# Redesigning a minibinder against a Bilophila type III secretion chaperone

The target is a type III secretion system chaperone from Bilophila, possibly a single domain of the full protein.

Target sequence: MELYDLFKETLESLSIDNSFITPDTLSVEISLEGKQPIIMEKMPDVDLIAFTGILCRYPDKETLYPLFELLLNVHAYGVATQGCFFAANSETSQIIFHSLVTSETMTPEQLAEIARNFSASFTLWHEAYRSGEIENMLPKNQDMDVPYTTSMIRA

The binder is an 88-residue miniprotein that starts as: MSDDRPFDPAELRAALRGPDSARAFARDRLGFDAVSVEILRDEDDVVSVRLEDAAGRAIRLTAEGDRLIIELIPPDGSNSAIIVARLR

The two are predicted to dock like this:
């Protein structure tokens, strides 16, 4: 199945109007069940589809590097993030939540299920970030200072 | 690097600034036969229009940077999408 047809049929499986998907389509921002928007896009020159959620813009410097360390700890080994990961995009000054999937053997129904799961996962992490509760999702034996506080991750 | 550019960004913005050219763009590139066009934004780097067909179906097109953003007005409570096409 060509990637263009995969995108169209995936949107149909998600009950989203696909009339305007064209071969020039690079990405689709999807809002499922009123949840946080996610971006599904074709990666250039490879058979990969990327899912992206924008967690936040960069906070000030004093907050930024502790936040990087926190998020790197959270997604270590992929257990807490279910194989998704945090990344920094310095060109846009954004911290993103991200997943990559192969398109080569993917069915539209499989891709739609991945999109639903990513949307749910990103919504959970986005709400944890906004509420200052990301550190509550760290493994129990994390060796960090006691004032590892929600005030350091509020942007 | 991709050199496929059906429109350069300034040409896309210019196409959407005129009601007749916006209707032609929607018909020829999107297959949307608009009967009315409303210019929502007309700024140096952003143009946005609302188009409505004879059946009352509406879309919003925004040309911003090297992107065309196509927004559908979803039914109440349904999943929705905003489609982005990059023009280079």
């Amino acid at each position: 199945m060509e990637l263009y047809d995969l995108f169209k049929e995936t949107l149909e499986s998600l009950s989203i109007d696909n009339s305007f998907i064209t071969p020039d389509t690079l990405s689709v921002e999807i809002s499922l069940e009123g949840k946080q928007p996610i971006i599904m896009e074709k990666m250039p020159d490879v058979d990969l589809i990327a899912f992206t959620g924008i967690l936040c813009r960069y906070p000030d410097k004093e907050t930024l590097y502790p936040l990087f360390e926190l998020l790197l700890n959270v997604h270590a080994y992929g257990v807490a993030t279910q194989g998704c990961f945090f990344a920094a995009n310095s060109e846009t000054s954004q911290i993103i939540f991200h997943s990559l999937v192969t398109s080569e053997t993917m069915t539209p129904e499989q891709l739609a299920e991945i999109a639903r799961n990513f949307s749910a996962s990103f919504t959970l992490w986005h709400e944890a970030y906004r509420s200052g509760e990301i550190e509550n999702m760290l493994p129990k034996n994390q060796d960090m200072d006691v004032p590892y506080t929600t005030s350091m991750i509020r942007a | 690097m991709s050199d496929d550019r059906p429109f350069d960004p300034a040409e896309l913005r210019a196409a959407l600034r005129g009601p007749d050219s916006a209707r032609a763009f929607a018909r020829d590139r999107l297959g949307f036969d608009a009967v009315s066009v409303e210019i929502l934004r007309d700024e140096d780097d952003v143009v946005s229009v609302r188009l409505e067909d004879a059946a009352g179906r509406a879309i919003r097109l925004t040309a911003e940077g090297d992107r065309l953003i196509i927004e559908l007005i979803p039914p109440d409570g349904s999943n929705s999408a905003i489609i982005v096409a990059r023009l280079r």

The site centres on the target's strand from L26 to S31, the loops on either side, and the helical residues Y4 and L14. All structures here are computed, and every verdict on binding comes from a predicted interface score, with nothing measured. Each round alters the template, meaning the best design so far. The first template has no reliably modelled position on the target.

## Round 1: S80→N, I82→P, I83→V

Changing S80→N, I82→P and I83→V in the binder's fifth strand is predicted to be deleterious. Neither version docks convincingly, so contacts cannot explain the result, although proline lacks the amide hydrogen a strand uses for pairing.

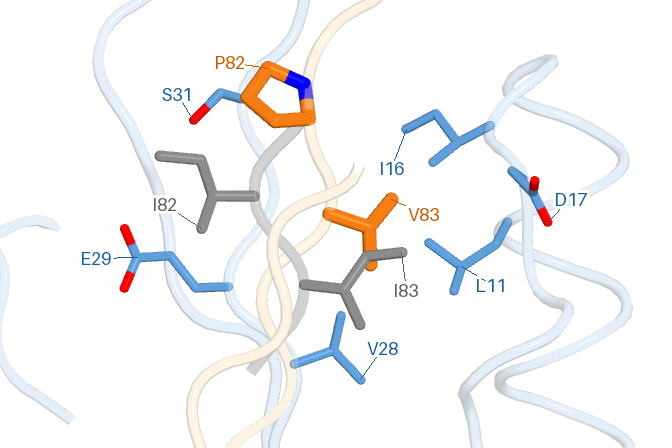
I83→V and I82→P near target L11, I16, D17, V28, E29 and S31, with old side chains gray, new ones orange and target residues blue. Here and below, any dashes link polar atoms that lie close in one sampled model; the description keeps to bonds found in a majority of the models.

## Round 2: L72→F, N79→L, A85→L

Together, L72→F in strand 4, N79→L in a loop and A85→L in strand 5 are predicted to impair binding. All three add hydrophobic surface, but the binder's placement stays uncertain and the starting design is kept.

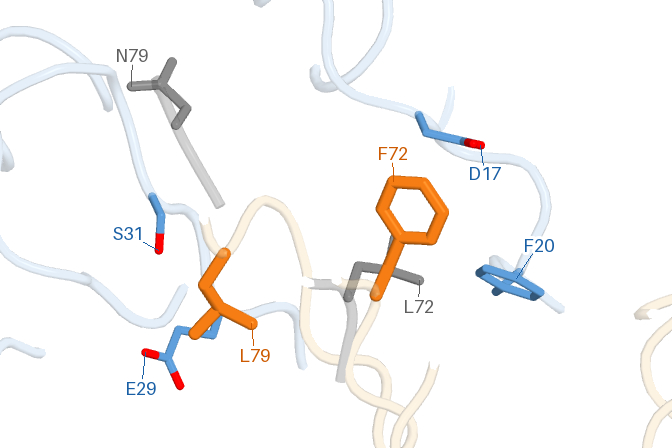
N79→L and L72→F with target D17, F20, E29 and S31.

## Round 3: I59→W, A81→F, R86→W

The variant with I59→W in strand 3 and A81→F and R86→W in strand 5 is inferior by the score. These large aromatics bring no dependable pose, leaving no contacts to interpret.

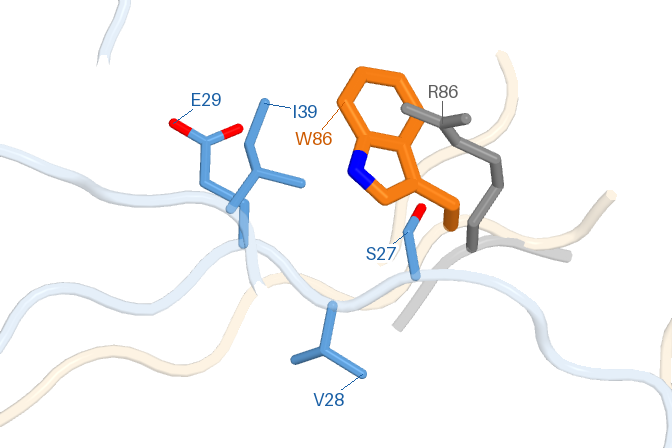
R86→W with target S27, V28, E29 and I39.

## Round 4: F32→E, I82→L, A85→E

Combining the loop change F32→E with I82→L and A85→E in strand 5 is predicted to be deleterious. Adding acids opposite an already acidic site may be unhelpful, but without a trustworthy complex that is conjecture.

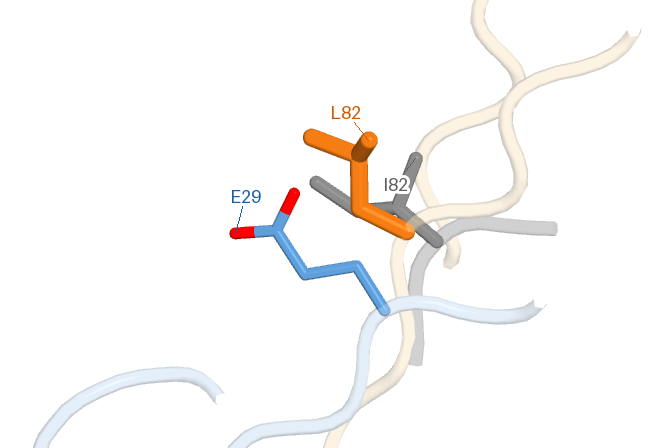
I82→L beside target E29.

## Round 5: D8→T

The single loop change D8→T is predicted to improve binding greatly, and the variant becomes the template. The binder now docks with confidence, its fifth strand pairing with the target's strand. T8 itself makes no persistent contact, so the effect appears indirect, perhaps through loop conformation or the removal of a negative charge.

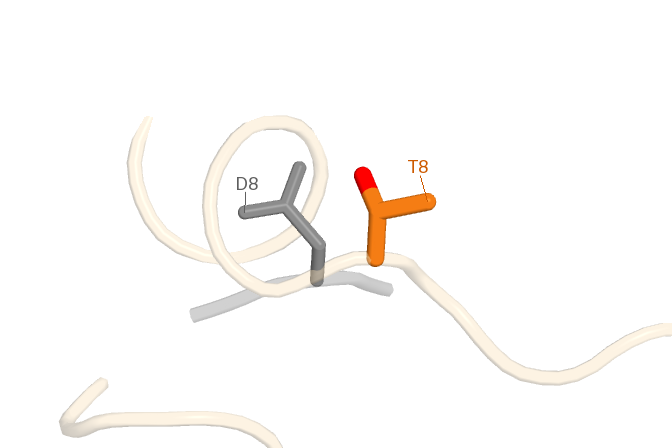
D8→T, with no target residue near enough to draw.

## Round 6: A81→Q, V84→I, L87→M

A81→Q and V84→I in strand 5, with L87→M just beyond it, are predicted to be strongly deleterious. In the template, A81 grazes target I16, V28 and E29, V84 forms backbone hydrogen bonds with target L26 and S27, and L87 rests on target D24. The variant has no reliable pose. Glutamine may crowd the space alanine occupies, though no change is tested alone.

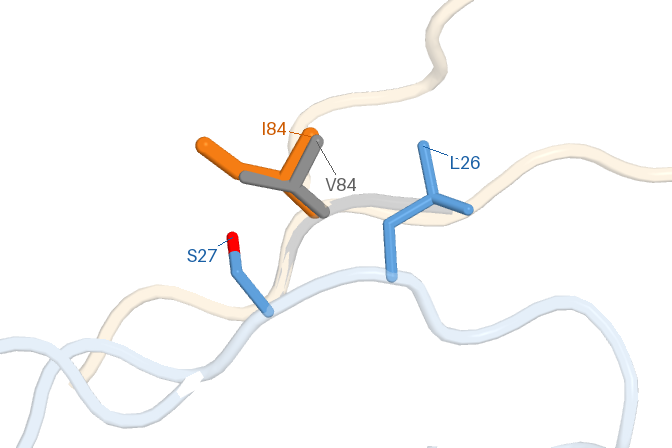
V84→I with target L26 and S27, the variant overlaid on the template's pose.

## Round 7: L30→R

L30→R, in the binder's second helix, is predicted to impair binding. Leucine lies against target F20, whereas arginine only brushes target S19. Binder P9 gains contact with target D24, but binder F32, L72 and A85 lose theirs with F20, D17 and D24, respectively. A charged side chain seems a poor substitute for leucine beside the aromatic ring.

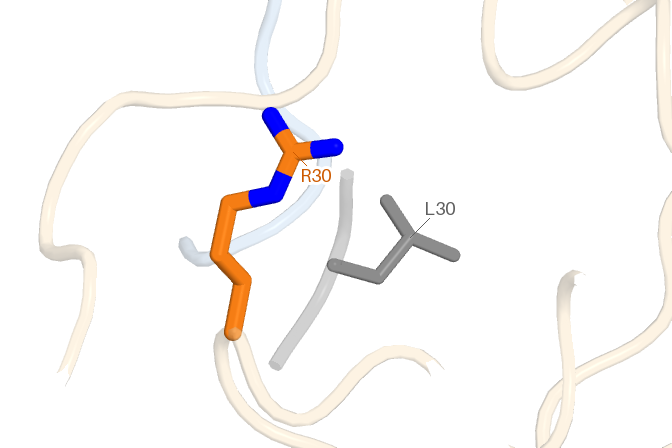
L30→R, with no target residue within drawing range.

## Round 8: R67→E

The charge reversal R67→E in strand 4 is inferior by the score. Both side chains lean on target L26, so the contacts do not account for the difference. Repulsion from the acidic target, including D24, is a plausible cause.

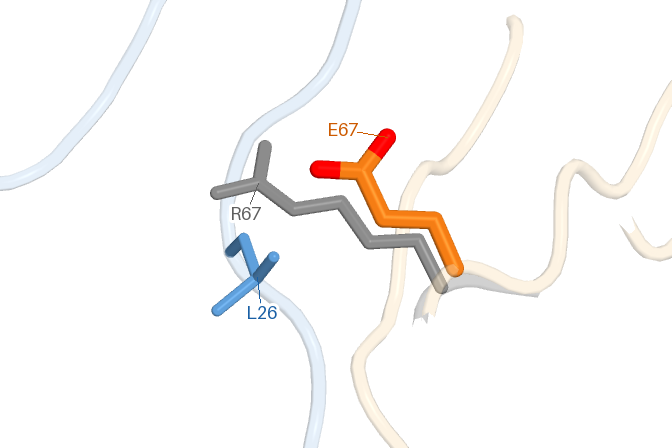
R67→E beside target L26.

## Round 9: L30→Q

L30→Q is predicted to impair binding severely. Glutamine still touches target F20 and adds a hydrogen bond to target S19, but binder F32 leaves F20 and binder L87 leaves target D24. Taken with the arginine result, this suggests that nonpolar cover for F20 is worth more here than a new polar interaction.

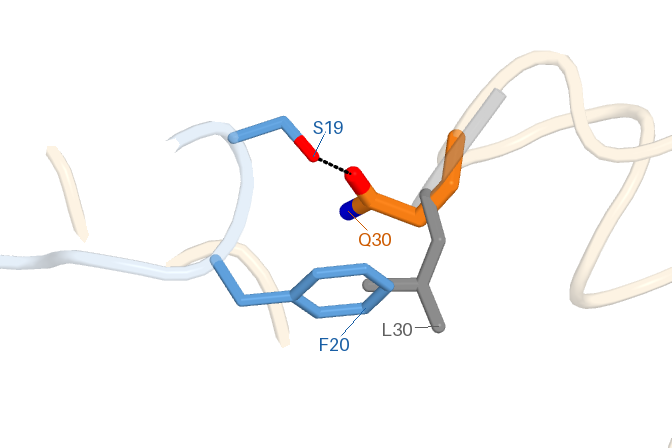
L30→Q with target S19 and F20.

## Round 10: A10→R, V46→R, A85→I

A10→R in helix 1, V46→R in strand 2 and A85→I in strand 5 are together predicted to be highly beneficial, and all three enter the template. Neither arginine holds a steady contact. I85 sits against target D24 as alanine did, while binder L87 loses its contact there. Isoleucine favors strand conformations and the arginines could complement the target's negative charge, but these contributions cannot be separated.

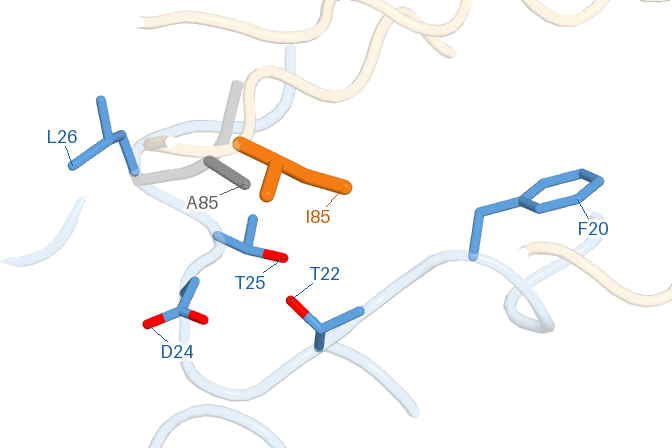
A85→I with target F20, T22, D24, T25 and L26.

## Round 11: D4→R, L72→Q, L87→M

With D4→R and L87→M in loops and L72→Q in strand 4, the design is far inferior by the score. Binder positions 4 and 87 have no lasting contact before or after. Q72 keeps leucine's packing against target D17 and F20 and adds a hydrogen bond to the D17 backbone. Nothing in these contacts explains so large a drop.

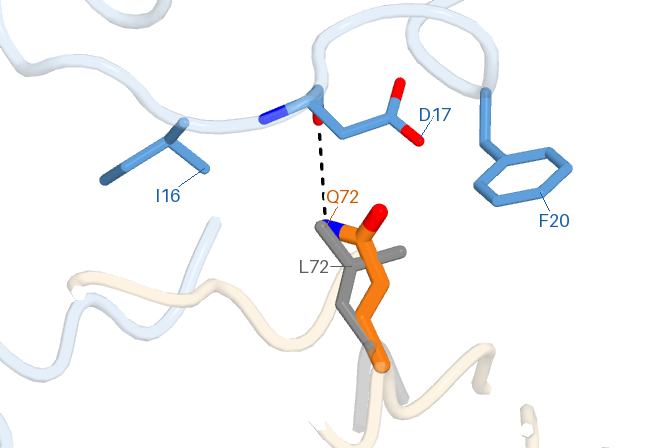
L72→Q with target I16, D17 and F20.

## Round 12: S80→Q, A81→I, R86→H

The strand 5 changes S80→Q, A81→I and R86→H are predicted to be very deleterious. In the template, S80 and R86 anchor opposite ends of the pairing through backbone hydrogen bonds to target S31 and D24, and R86 also covers target L26. The variant cannot be placed reliably. Extra bulk at position 81 and the loss of arginine's charge are both possible causes.

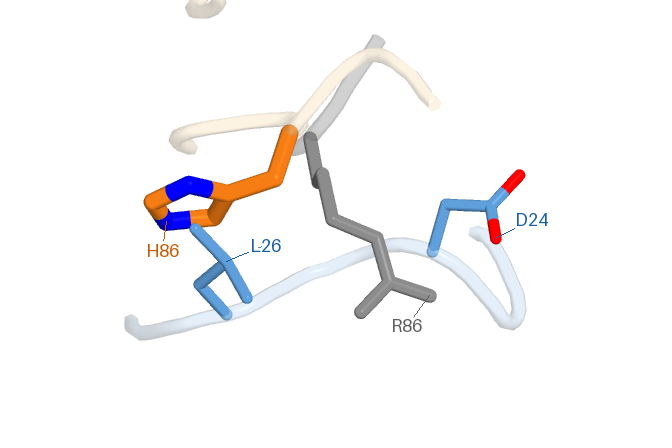
R86→H with target D24 and L26, the variant overlaid on the template's pose.

## Round 13: I70→R, I82→Q, I85→L

I70→R in strand 4, with I82→Q and I85→L in strand 5, is predicted to impair binding sharply. Beforehand, I70 contacts target F20, I82 packs against and pairs with target E29, and I85 meets target D24. Afterwards the docking is uncertain. Replacing three β-branched residues may weaken the sheet, and arginine is probably ill suited to the hydrophobic cluster around F20.

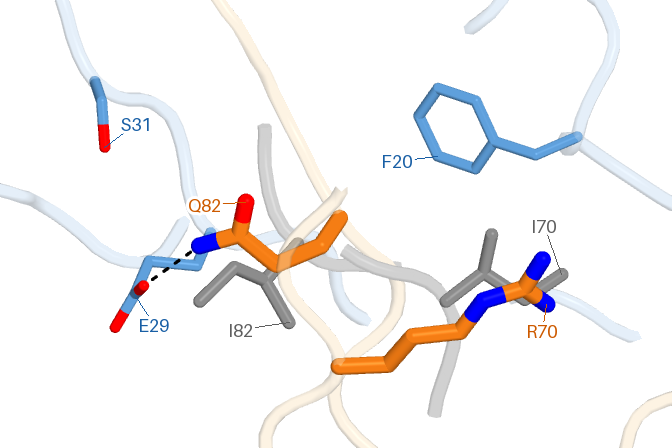
I82→Q and I70→R with target F20, E29 and S31.

## Round 14: F32→P, V84→T, R86→Y

The loop change F32→P, combined with V84→T and R86→Y in strand 5, is much inferior by the score. No credible pose remains. The changes remove an aromatic partner of target F20, put a hydroxyl where valine pairs with target L26 and S27, and take a positive charge away from target D24. Any of these could matter.

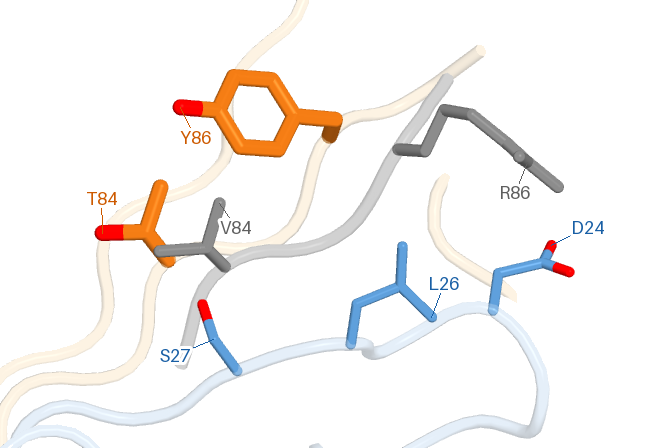
V84→T and R86→Y with target D24, L26 and S27.

## Round 15: S2→P, R50→F, L72→Q

S2→P near the N terminus, R50→F in strand 2 and L72→Q are predicted to improve binding, and this variant becomes the template. Positions 2 and 50 make no steady contact in either form. Q72 trades leucine's packing on target D17 for a hydrogen bond to its backbone and stays against target F20. Binder R88 also gains a salt bridge to target D24. Since L72→Q appears in the much poorer round 11 variant too, the accompanying changes evidently matter, and glutamine cannot take the credit alone.

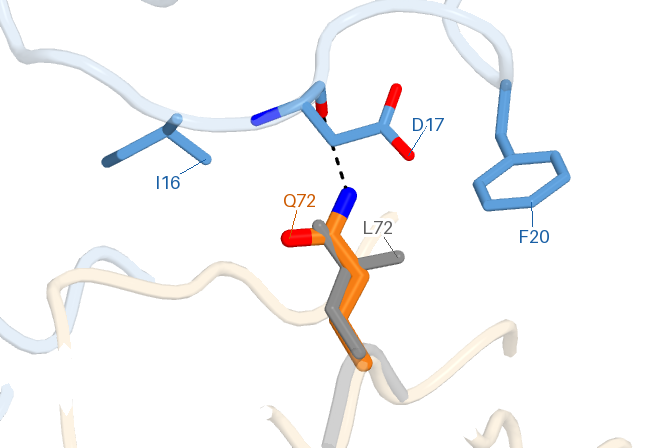
L72→Q alongside target I16, D17 and F20.

## Round 16: L30→V, R67→F, R86→F

L30→V, R67→F and R86→F are jointly predicted to be strongly deleterious. V30 still reaches target F20 and both phenylalanines lie against target L26, but position 86 loses its backbone hydrogen bond to target D24. That frayed pairing, along with the loss of two positive charges, may explain why more hydrophobic cover for L26 does not help.

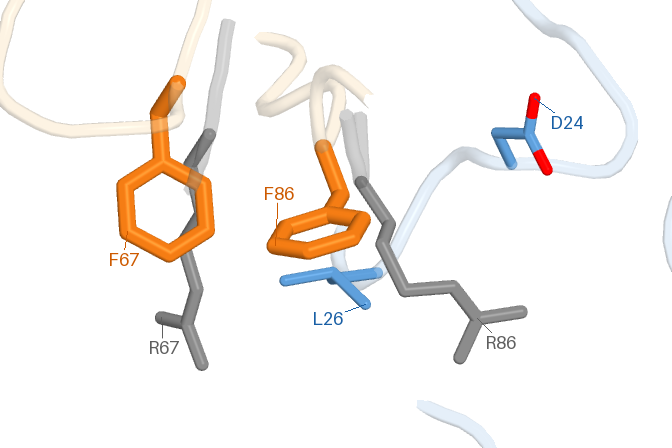
R86→F and R67→F with target D24 and L26.

## The resulting design and what the target favors

The best design comes from round 15 and carries S2→P, D8→T, A10→R, V46→R, R50→F, L72→Q and A85→I. It is far superior to the start by the score, with a confidently modelled interface.

Final sequence: MPDDRPFTPRELRAALRGPDSARAFARDRLGFDAVSVEILRDEDDRVSVFLEDAAGRAIRLTAEGDRLIIEQIPPDGSNSAIIVIRLR

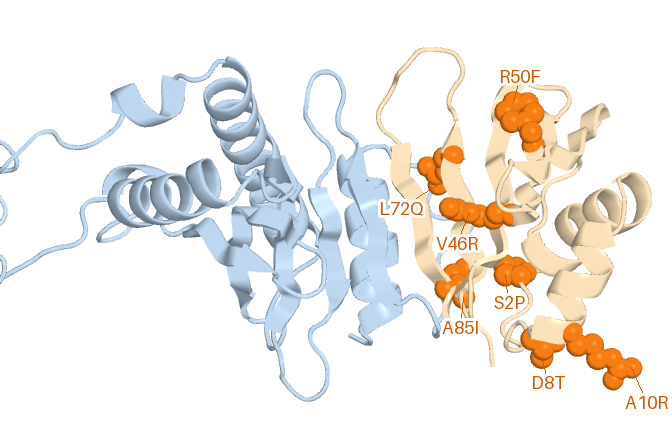
The final complex, with the target pale blue, the binder pale orange and side chains that differ from the start as orange spheres.

The predictions favor a binder that extends the target's sheet. Binder S80, I82, V84 and R86 pair through their backbones with target S31, E29, S27, L26 and D24, while binder N79 hydrogen bonds to the backbone of target L14 and E33. The preferred strand has small residues at 80 and 81 and β-branched hydrophobics from 82 to 85.

Target F20 calls for a mostly nonpolar surround, supplied by binder L30, I59, I70 and I83, with Q72 able to touch the ring while bonding to the target's D17 backbone. Around target D24 and L26, the models favor arginines: binder R67 and R86 lie along L26, and R88 forms a salt bridge with D24.

The clearest things to avoid are arginine or glutamine at binder position 30 and glutamate at 67. Enlarging A81 or replacing R86 also looks unfavorable, though both are tested only in combination. Positions outside the interface deserve attention too, since D8→T alone brings a large predicted gain without a steady contact of its own.